The target is a bacterial STAS domain-containing protein: MLKITRVTGTGTTTLMVSGRIRAEELPDLRRSVEAEPTRDVVLDLSEVSLVDVEVVRFLLHCEMQGIRLAHCPAYVREWMVREKRPP

The starting antibody Fv, numbered sequentially along each chain, is: VH: QVQLQQSGPELVRPGVSVKISCKGSGYTSPRAVFHWVKQSHAESLEWIGVISQDGRYINYNQKFKDKATMTVDISSSTAYLELARLTSEDSAIYYCARGSILLKYIEYWGQGTLVTVSS VL: DIVMTQTPKFLLVSAGDKVTITCKASQSVSISVTWYQQKPGQSPKLLIYYTKYRAAGVPDRFTGSGYGTDFTFTISTVQAEDLAVYFCQQHLYSPLTFGGGTKVEIK

Here is the predicted structure of the unmutated complex.
Amino acid sequence: MLKITRVTGTGTTTLMVSGRIRAEELPDLRRSVEAEPTRDVVLDLSEVSLVDVEVVRFLLHCEMQGIRLAHCPAYVREWMVREKRPP
Amino acid sequence: QVQLQQSGPELVRPGVSVKISCKGSGYTSPRAVFHWVKQSHAESLEWIGVISQDGRYINYNQKFKDKATMTVDISSSTAYLELARLTSEDSAIYYCARGSILLKYIEYWGQGTLVTVSS
Amino acid sequence: DIVMTQTPKFLLVSAGDKVTITCKASQSVSISVTWYQQKPGQSPKLLIYYTKYRAAGVPDRFTGSGYGTDFTFTISTVQAEDLAVYFCQQHLYSPLTFGGGTKVEIK
């Protein structure tokens, strides 16, 4: 089950993402990211247990757009490298 | 509210180029993109490519890489599609459209620009 | 390129009928399928995004479902104003590709 907790600091918004992220939750995650009018968004993945390929590609798009991924699990980072290709 | 206003119809001879404009308003996310889509007939939609509103990301459908050039004027929020060396195969309605770079579906469509290539 | 095979190509129905349109992707696109409506003389309009989410203002009679390669779009009780061509689109992999469209006509 996906849970998103928004923590707003000075100039930076951190989205604490926990649980299993499935492709069907991506519209909600996108809305949370885009609720911030600036580009200073951090996705904290320290409590993420599982992702699928659509989520991996979403995370790649986030990084390409300047969104930082904090505490990204090693297996997710390695999967992201393998999934690099144009959107 | 989001609006996309495209330039008017083009009637051109084979071999020339045409440049279509698309002025966007009301969609201010820094992650906004313009898509371009070709409709040759009622049941044929083809994705040409996507360009980000800031011009920093461009991705073409390989089929159109030698035919189409996408650009953007950031200050006026206007996207452009240039079609080179037109043939009758290029006669179509060309849509600009808007969405987010994060999820690649189209949220808003322009009114379309009819391009007719006749000899 | 991912081929989106959309069926049927044409439906002639009566008002009140249920309409079912399918799209089959040539490889898995998970839930990254979106449906557009194009009424005569108009540009396409977003109806359902990411398989099942209705866009703002889209009536409840429009629904979507699916996962992987098989996707379904349904109009539960078709109305006269639903006369249009309907398109599916996958948006997981580049190039983005559309189904061939389904023309729905009302008797």
């Amino acid at each position: 089950m996906l849970k998103i907790t928004r923590v707003t600091g000075t100039g930076t918004t951190t989205l604490m993402v926990s649980g299993r992220i499935r492709a069907e939750e991506l519209p909600d995650l996108r809305r949370s990211v885009e609720a911030e009018p600036t580009r200073d968004v951090v996705l904290d993945l320290s409590e993420v247990s599982l992702v699928d390929v659509e989520v991996v590609r979403f995370l790649l798009h986030c990084e390409m757009q300047g969104i930082r991924l904090a505490h990204c699990p090693a297996y997710v980072r390695e999967w992201m490298v393998r999934e690099k290709r144009p959107p | 509210q989001v609006q996309l206003q495209q330039s008017g119809p083009e009637l051109v001879r084979p071999g020339v180029s045409v440049k279509i404009s698309c002025k966007g308003s009301g969609y201010t996310s820094p992650r906004a993109v313009f898509h371009w889509v070709k409709q040759s007939h009622a049941e044929s939609l083809e994705w040409i490519g996507v360009i980000s509103q800031d011009g920093r990301y461009i991705n073409y459908n390989q089929k159109f890489k030698d035919k189409a050039t996408m650009t953007v004027d950031i200050s006026s929020s206007t996207a452009y599609l240039e079609l080179a060396r037109l043939t009758s195969e290029d006669s179509a309605i060309y849509y600009c459209a808007r969405g987010s770079i994060l999820l690649k579906y189209i949220e808003y469509w322009g009114q379309g620009t009819l391009v007719t290539v006749s000899s | 390129d991912i081929v989106m095979t959309q069926t049927p190509k044409f439906l002639l129905v009566s008002a009140g009928d249920k309409v079912t349109i399918t799209c089959k992707a040539s490889q898995s696109v998970s839930i990254s399928v979106t449906w557009y409506q194009q009424k005569p003389g108009q540009s396409p309009k977003l109806l359902i995004y990411y398989t099942k989410y209705r866009a703002a203002g889209v009536p409840d009679r429009f629904t979507g479902s699916g996962y992987g390669t098989d996707f379904t779009f349904t109009i539960s009780t078709v109305q006269a104003e639903d006369l249009a061509v309907y398109f599916c689109q996958q948006h997981l992999y580049s190039p983005l590709t559309f189904g061939g469209g389904t023309k729905v006509e009302i008797k």

Every structure and outcome here comes from computation, and none has been measured.

## Light-chain Ile31 and Ser32

Does changing light-chain Ile31 to Leu and Ser32 to Glu help or hurt? Neither, by prediction, so the start remains the parent sequence, the best design so far. Leu31 trades target Ala23 for Glu24 and Pro27, and Glu32 forms a salt bridge with target Arg30. That gain may be offset because heavy-chain Lys104 now sits near the same positive arginine, while light-chain Leu92 loses target Glu54.

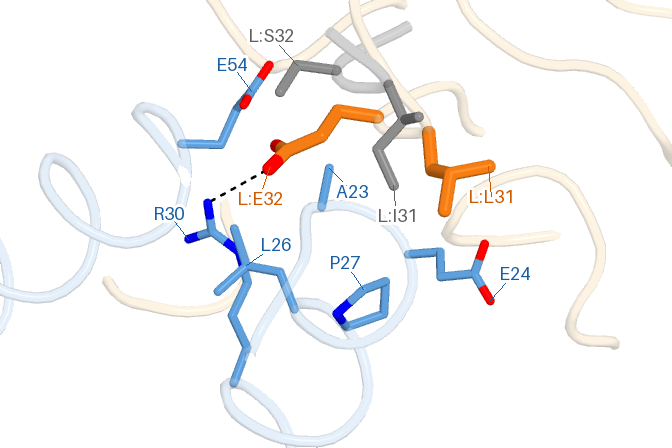
Light-chain Ile31 to Leu and Ser32 to Glu, old side chains gray and new ones orange, with target residues including Ala23, Pro27 and Arg30 in blue. Dashes in these pictures mark polar contacts in a single prediction; the text counts only contacts that most of the models share.

## Heavy-chain Arg31 and light-chain Ile31

True or false: a mutant with heavy-chain Arg31 to Tyr and light-chain Ile31 to Val outperforms the parent sequence? True, it is predicted to bind better, and both changes carry forward. Where the arginine only grazes the target, Tyr31 rests against Val33, Glu34, Arg39, Gln65 and Ile67. Light-chain Val31 simply keeps the contact with target Ala23. The aromatic ring looks the likelier contributor, though this mutant cannot separate the two.

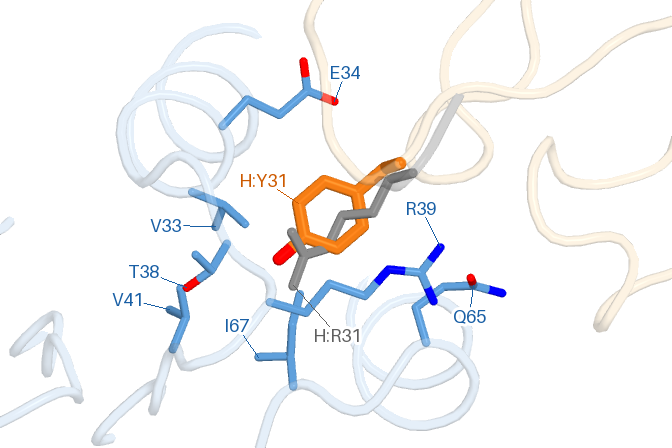
Heavy-chain Arg31 to Tyr beside target Val33, Glu34, Arg39, Gln65 and Ile67.

## Heavy-chain Pro30 and Tyr31

What is the impact of heavy-chain Pro30 to Thr with Tyr31 to Arg? Predicted binding decreases sharply, and the parent sequence stays. Pro30 lies against target Pro37 and Thr38, with a backbone hydrogen bond to Arg39. The mutant has no reliable pose, but giving up both a rigid proline and the tyrosine's broad contact could loosen this loop.

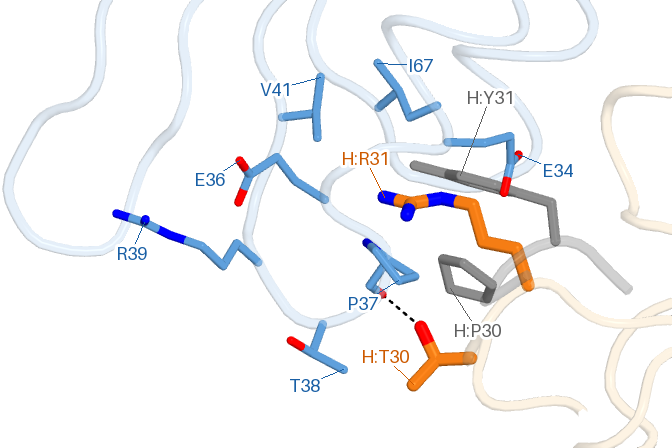
Heavy-chain Pro30 to Thr and Tyr31 to Arg near target Glu34, Pro37, Thr38 and Arg39.

## An acid at heavy-chain 31

Is it true that heavy-chain Tyr31 to Glu leaves binding unaffected? No, predicted binding drops steeply, and tyrosine stays. The mutant cannot be placed with confidence. A carboxylate is probably a poor substitute for a ring that covers the target's hydrophobic Val33 and Ile67, especially with its negative Glu34 alongside.

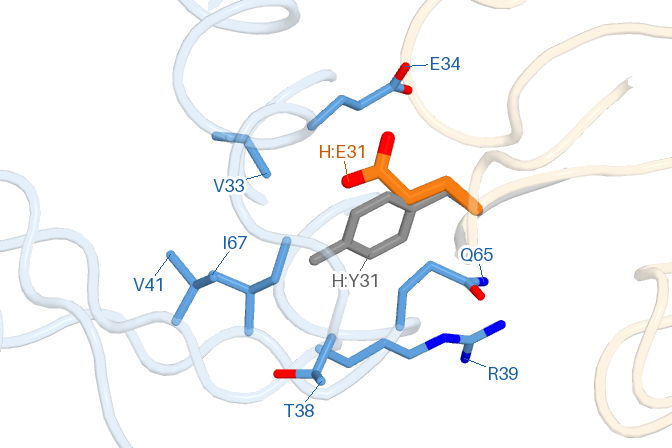
Heavy-chain Tyr31 to Glu, laid onto the earlier pose, with target Val33, Glu34 and Ile67.

## Heavy-chain Ser100 and light-chain Tyr49

Would heavy-chain Ser100 to Lys with light-chain Tyr49 to Trp make binding worse or better? Much worse, the prediction says, and neither is kept. Ser100 hydrogen-bonds to target Glu34, and Tyr49 leans on target Pro27. Both replacements are bulkier and may crowd the interface, but no dependable structure emerges to show whether they do.

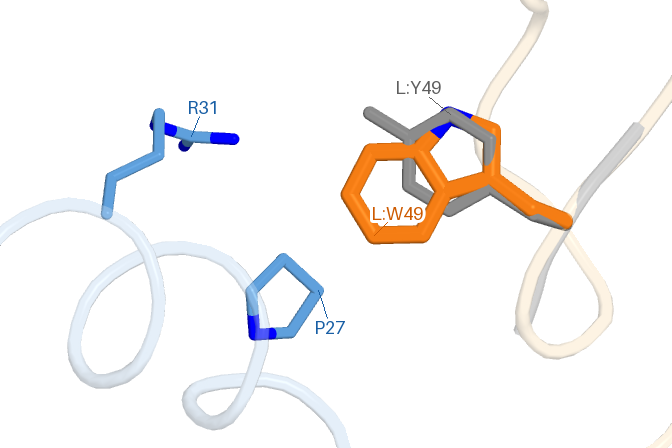
Light-chain Tyr49 to Trp, laid onto the earlier pose, with target Pro27 and Arg31.

## Heavy-chain Tyr31 and light-chain Tyr50

What should we expect heavy-chain Tyr31 to Trp and light-chain Tyr50 to Ile to do to binding? Probably weaken it, by the computed result, so both are dropped. Trp31 reaches the same target residues as tyrosine. Ile50 keeps target Pro27 but loses Leu26, and heavy-chain Leu102 loses target Phe58. Thinner hydrophobic packing may explain the decline, although either change could be responsible.

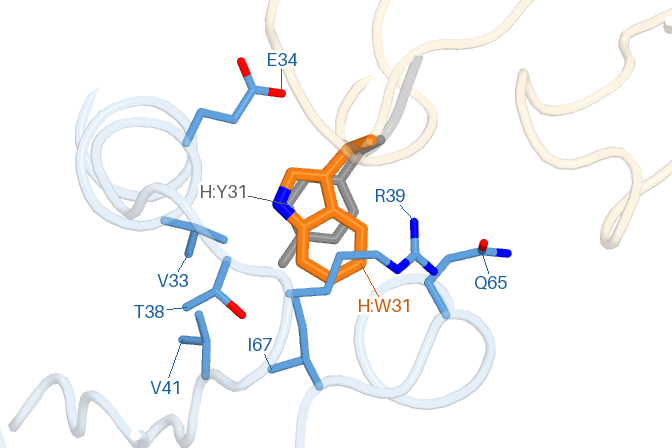
Heavy-chain Tyr31 to Trp among target Val33, Glu34, Arg39, Gln65 and Ile67.

## Heavy-chain Leu102

Does heavy-chain Leu102 to Gln help or hurt? It hurts predicted binding badly, and leucine stays. Leu102 nestles among target Arg30, Val33, Glu34, Phe58 and Cys62. The mutant's pose is uncertain, but an amide on this largely greasy patch would probably shed water without finding enough hydrogen bonds in return.

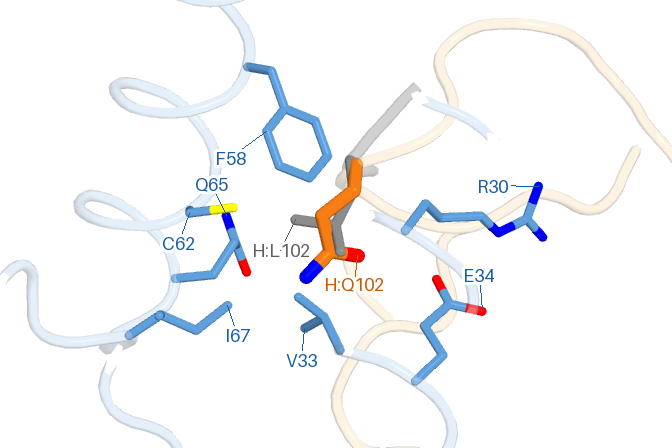
Heavy-chain Leu102 to Gln, laid onto the earlier pose, with target Val33, Phe58 and Cys62.

## Heavy-chain Leu102 and Leu103

True or false: heavy-chain Leu102 to Tyr with Leu103 to Phe beats the parent sequence? False, the mutant is predicted to fall far behind and is set aside. Both leucines contact target Arg30 and Phe58, and Leu103 also reaches Leu26 and Pro27. No trustworthy pose is found with the rings, which may be too large or flat for the space.

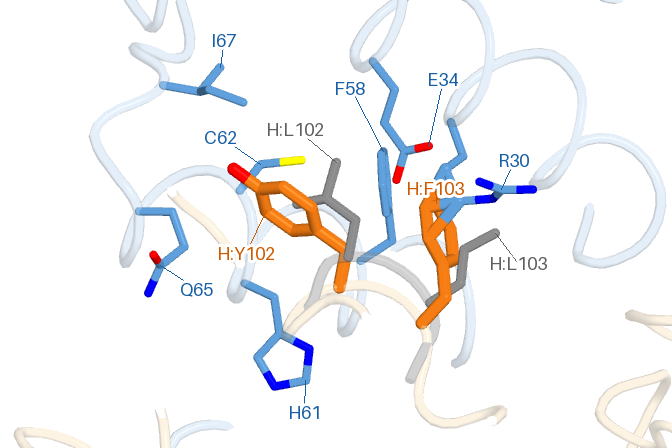
Heavy-chain Leu102 to Tyr and Leu103 to Phe near target Arg30, Phe58, His61 and Cys62.

## Heavy-chain Lys104 and light-chain Leu96

How do heavy-chain Lys104 to Leu and light-chain Leu96 to Arg affect binding? Its predicted strength increases, and both join the parent sequence. Position 104 moves from target His61 to Pro87, whose backbone accepts a hydrogen bond from Arg96, where Leu96 has no steady contact. Heavy-chain Ile101 also gains target Pro87. Holding this end of the target may outweigh losses elsewhere, including heavy-chain Leu103's contacts with target Leu26 and Phe58.

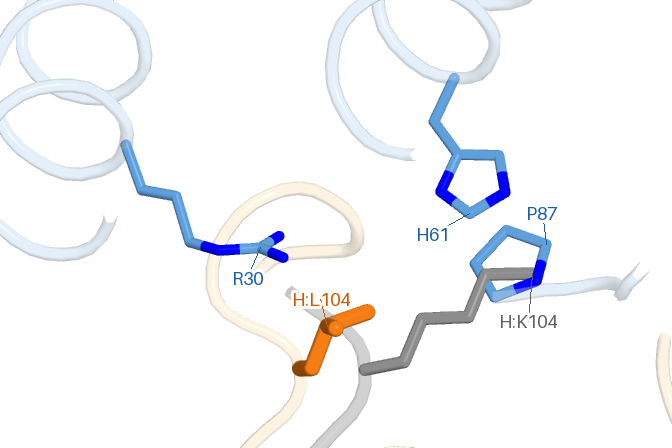
Heavy-chain Lys104 to Leu with target Arg30, His61 and Pro87.

## Light-chain Tyr93

Does light-chain Tyr93 to Asn leave binding unaffected? Yes, predicted binding is essentially the same, and the parent sequence keeps tyrosine. The ring lies against target Arg85, while asparagine hydrogen-bonds to it. One kind of contact seems to stand in for the other.

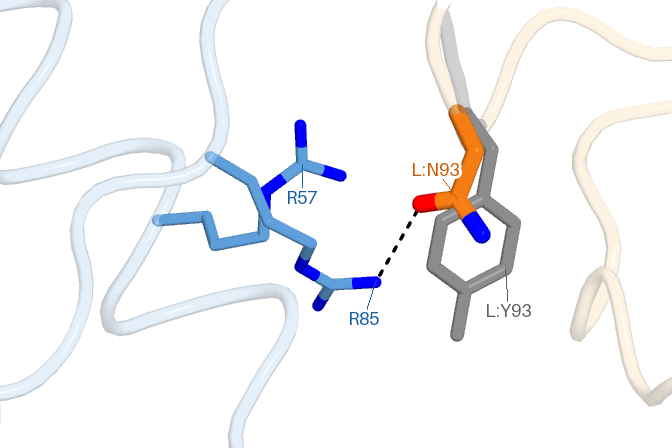
Light-chain Tyr93 to Asn beside target Arg57 and Arg85.

## Heavy-chain Asp54

Would heavy-chain Asp54 to Ile make a worse binder or a better one? Neither, as modelled, so aspartate stays. Asp54 only brushes target Arg39, and isoleucine finds no lasting partner. The pose shifts: heavy-chain Tyr27 and Ile101 gain hydrogen bonds to target Arg30 and His61, while heavy-chain Pro30 and Tyr31 let go of target Arg39. These exchanges may roughly cancel.

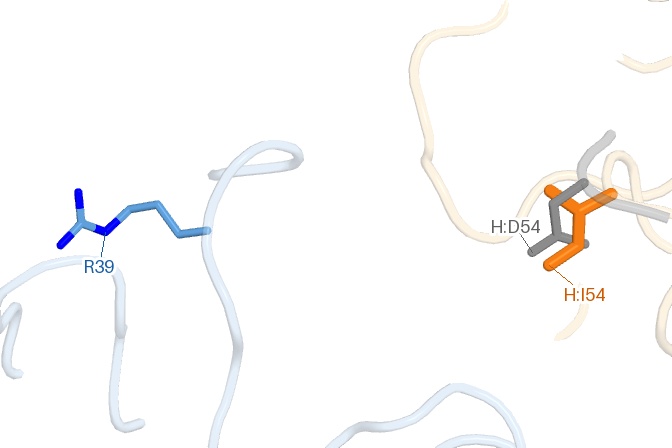
Heavy-chain Asp54 to Ile near target Arg39.

## Light-chain His91

What, if anything, should light-chain His91 to Asp do to binding? Probably strengthen it, according to the prediction, and Asp91 carries forward. Neither side chain touches the target steadily, so direct contacts do not explain the gain. The pose shifts, bringing heavy-chain Ser29 against target Glu34 and heavy-chain Tyr31 back onto target Val33. The backbone hydrogen bond of heavy-chain Leu102 also moves from target Arg30 to His61.

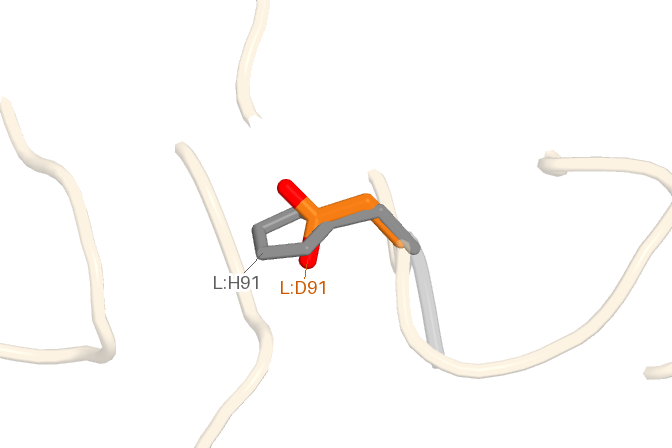
Light-chain His91 to Asp, with the old binder laid onto the new pose and no target residue close enough to draw.

## Heavy-chain Leu104 and Glu107

Does heavy-chain Leu104 to Gly with Glu107 to Gln help or hurt? It hurts greatly in the prediction, and neither is kept. Leu104 now contacts target His61 and Pro87, and Glu107 forms a salt bridge with target Arg30. The mutant, whose pose is unresolved, removes both the bulk and the charge, and either loss could matter.

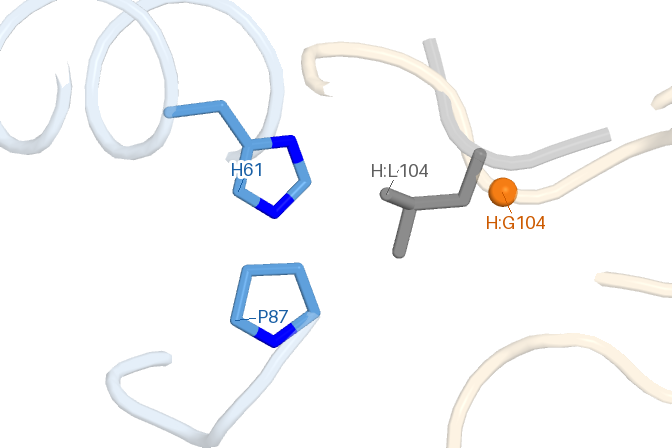
Heavy-chain Leu104 to Gly, laid onto the earlier pose, with target His61 and Pro87.

## Heavy-chain Leu104 and light-chain Tyr93

True or false: heavy-chain Leu104 to Phe with light-chain Tyr93 to Ile outperforms the parent sequence? False, it is predicted to underperform and is discarded. Phe104 keeps target His61 and Pro87, but Ile93 hardly reaches target Arg85. Isoleucine offers neither tyrosine's broad face nor asparagine's hydrogen bond, which may be the cost, though Phe104 could contribute.

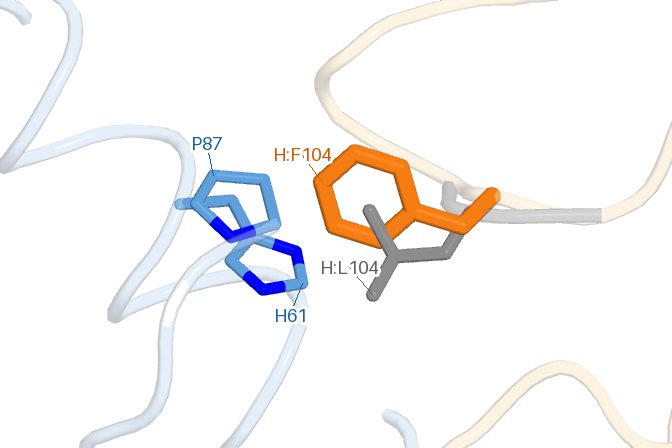
Heavy-chain Leu104 to Phe beside target His61 and Pro87.

## Heavy-chain Ser100 and light-chain Tyr53

What is the impact of heavy-chain Ser100 to Ala with light-chain Tyr53 to Met? Computed binding strength decreases a great deal, and the parent sequence stands. Alanine loses serine's hydrogen bond to target Glu34 and its contact with Arg30. Methionine gives up the ring's hold on target Ala23 and Glu24, and the pose shifts. With two footholds gone together, their shares of the loss are unknown.

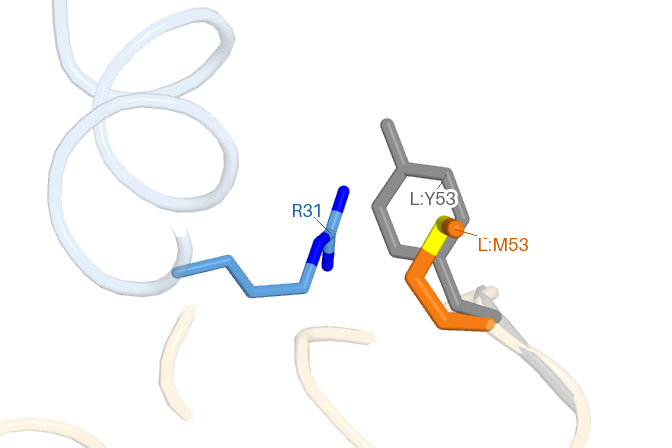
Light-chain Tyr53 to Met near target Arg31, with the old binder laid onto the new pose.

## A base at heavy-chain 31

Is binding unaffected by heavy-chain Tyr31 to Arg alone? No, predicted binding drops a long way, and tyrosine stays. In a shifted pose, arginine makes a salt bridge with target Glu34 and hydrogen bonds to the backbone of Glu34, Glu36 and Thr38. Yet it leaves target Val33, Arg39 and Ile67, and heavy-chain Asn59 and Ile101 lose target Pro87. The new polar bonds apparently cannot repay those losses.

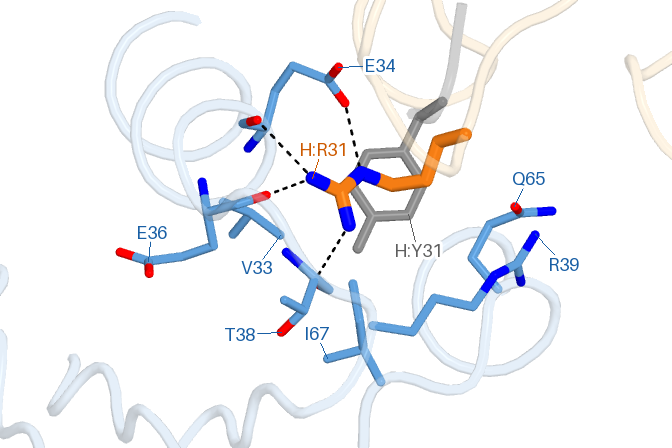
Heavy-chain Tyr31 to Arg with target Val33, Glu34, Glu36, Thr38 and Ile67.

## Heavy-chain Leu104 and light-chain Thr51

Would heavy-chain Leu104 to Gly with light-chain Thr51 to Ala make binding worse or better? Neither, by prediction, so the parent sequence is unchanged. Glycine loses target His61 and Pro87, perhaps offset by a new backbone hydrogen bond from heavy-chain Ile101 to target His61. Neither residue at light-chain 51 steadily contacts the target. This tolerance points to heavy-chain Glu107 to Gln as the likelier problem in the earlier glycine mutant.

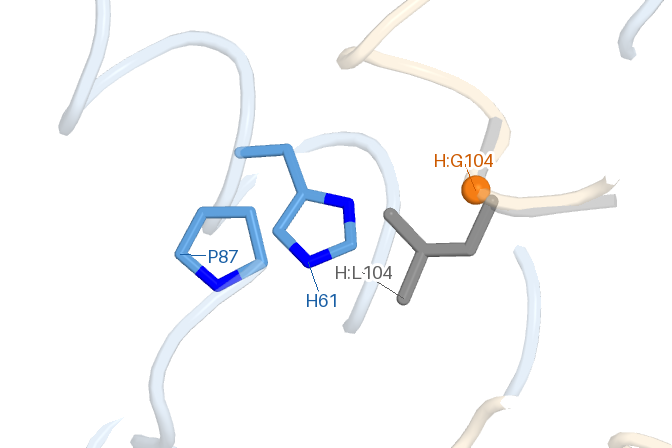
Heavy-chain Leu104 to Gly beside target His61 and Pro87.

## Heavy-chain Tyr27 and Leu103

What should heavy-chain Tyr27 to Glu and Leu103 to Trp do to binding? Probably weaken it, with a large predicted loss, and neither is kept. Trp103 retains target Arg30 and Phe58 but loses Leu26. Glu27 lacks even tyrosine's faint contact with target Arg30 and Glu34, and heavy-chain Ser29 loses its hydrogen bond to that glutamate. An oversized ring, charge repulsion or both may be responsible.

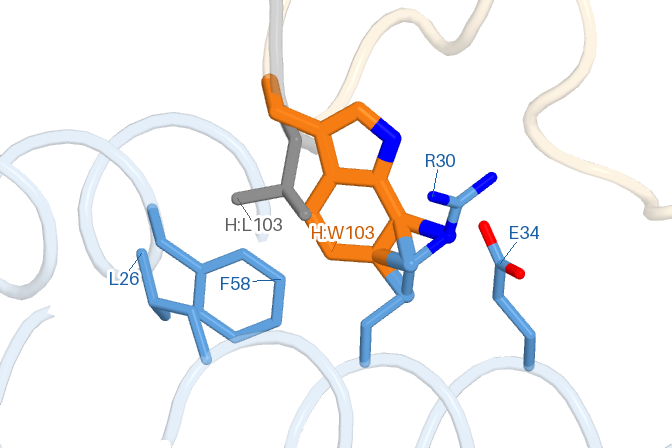
Heavy-chain Leu103 to Trp with target Leu26, Arg30, Glu34 and Phe58.

## What this target wants

The best design overall is the light-chain His91 to Asp mutant, predicted to bind far better than the start, with a confidently modelled interface. It also carries heavy-chain Arg31 to Tyr and Lys104 to Leu, and light-chain Ile31 to Val and Leu96 to Arg.

Its sequence is: VH: QVQLQQSGPELVRPGVSVKISCKGSGYTSPYAVFHWVKQSHAESLEWIGVISQDGRYINYNQKFKDKATMTVDISSSTAYLELARLTSEDSAIYYCARGSILLLYIEYWGQGTLVTVSS VL: DIVMTQTPKFLLVSAGDKVTITCKASQSVSVSVTWYQQKPGQSPKLLIYYTKYRAAGVPDRFTGSGYGTDFTFTISTVQAEDLAVYFCQQDLYSPRTFGGGTKVEIK

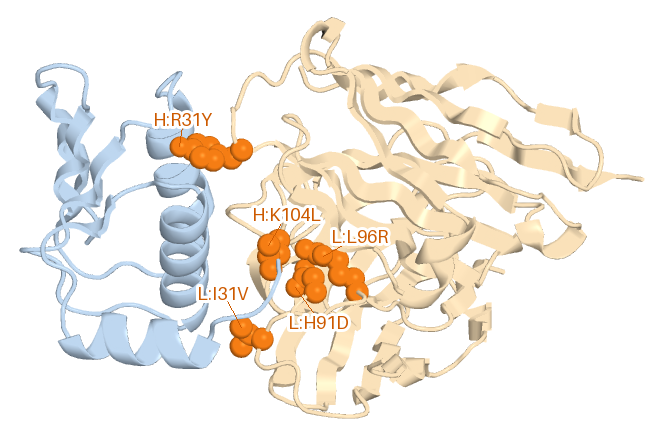
The final complex, target pale blue and binder pale orange, with side chains that differ from the start as orange spheres.

The predictions favor a hydrophobic center supplied by the heavy chain. Tyr31 covers the target patch around Val33 and Ile67, while Leu102 and Leu103 gather around target Phe58. Beside them, paired changes suggest keeping a small hydrogen-bonding side chain at heavy-chain 100 for target Glu34, and an acid at heavy-chain 107 for target Arg30.

Toward the target's C-terminus there is more freedom. Heavy-chain Leu104 and light-chain Arg96 are favored as a pair, although glycine can be tolerated at 104. Light-chain 93 accepts tyrosine or asparagine against target Arg85. Light-chain Asp91 is favored too, apparently through an indirect effect.

The clearest things to avoid, by these predictions, are a charged residue at heavy-chain 31 and a polar one at heavy-chain 102. Mutants that put aromatic rings in place of heavy-chain Leu102 or Leu103 also fare poorly, which suggests that this surface prefers hydrophobic side chains of about leucine's size.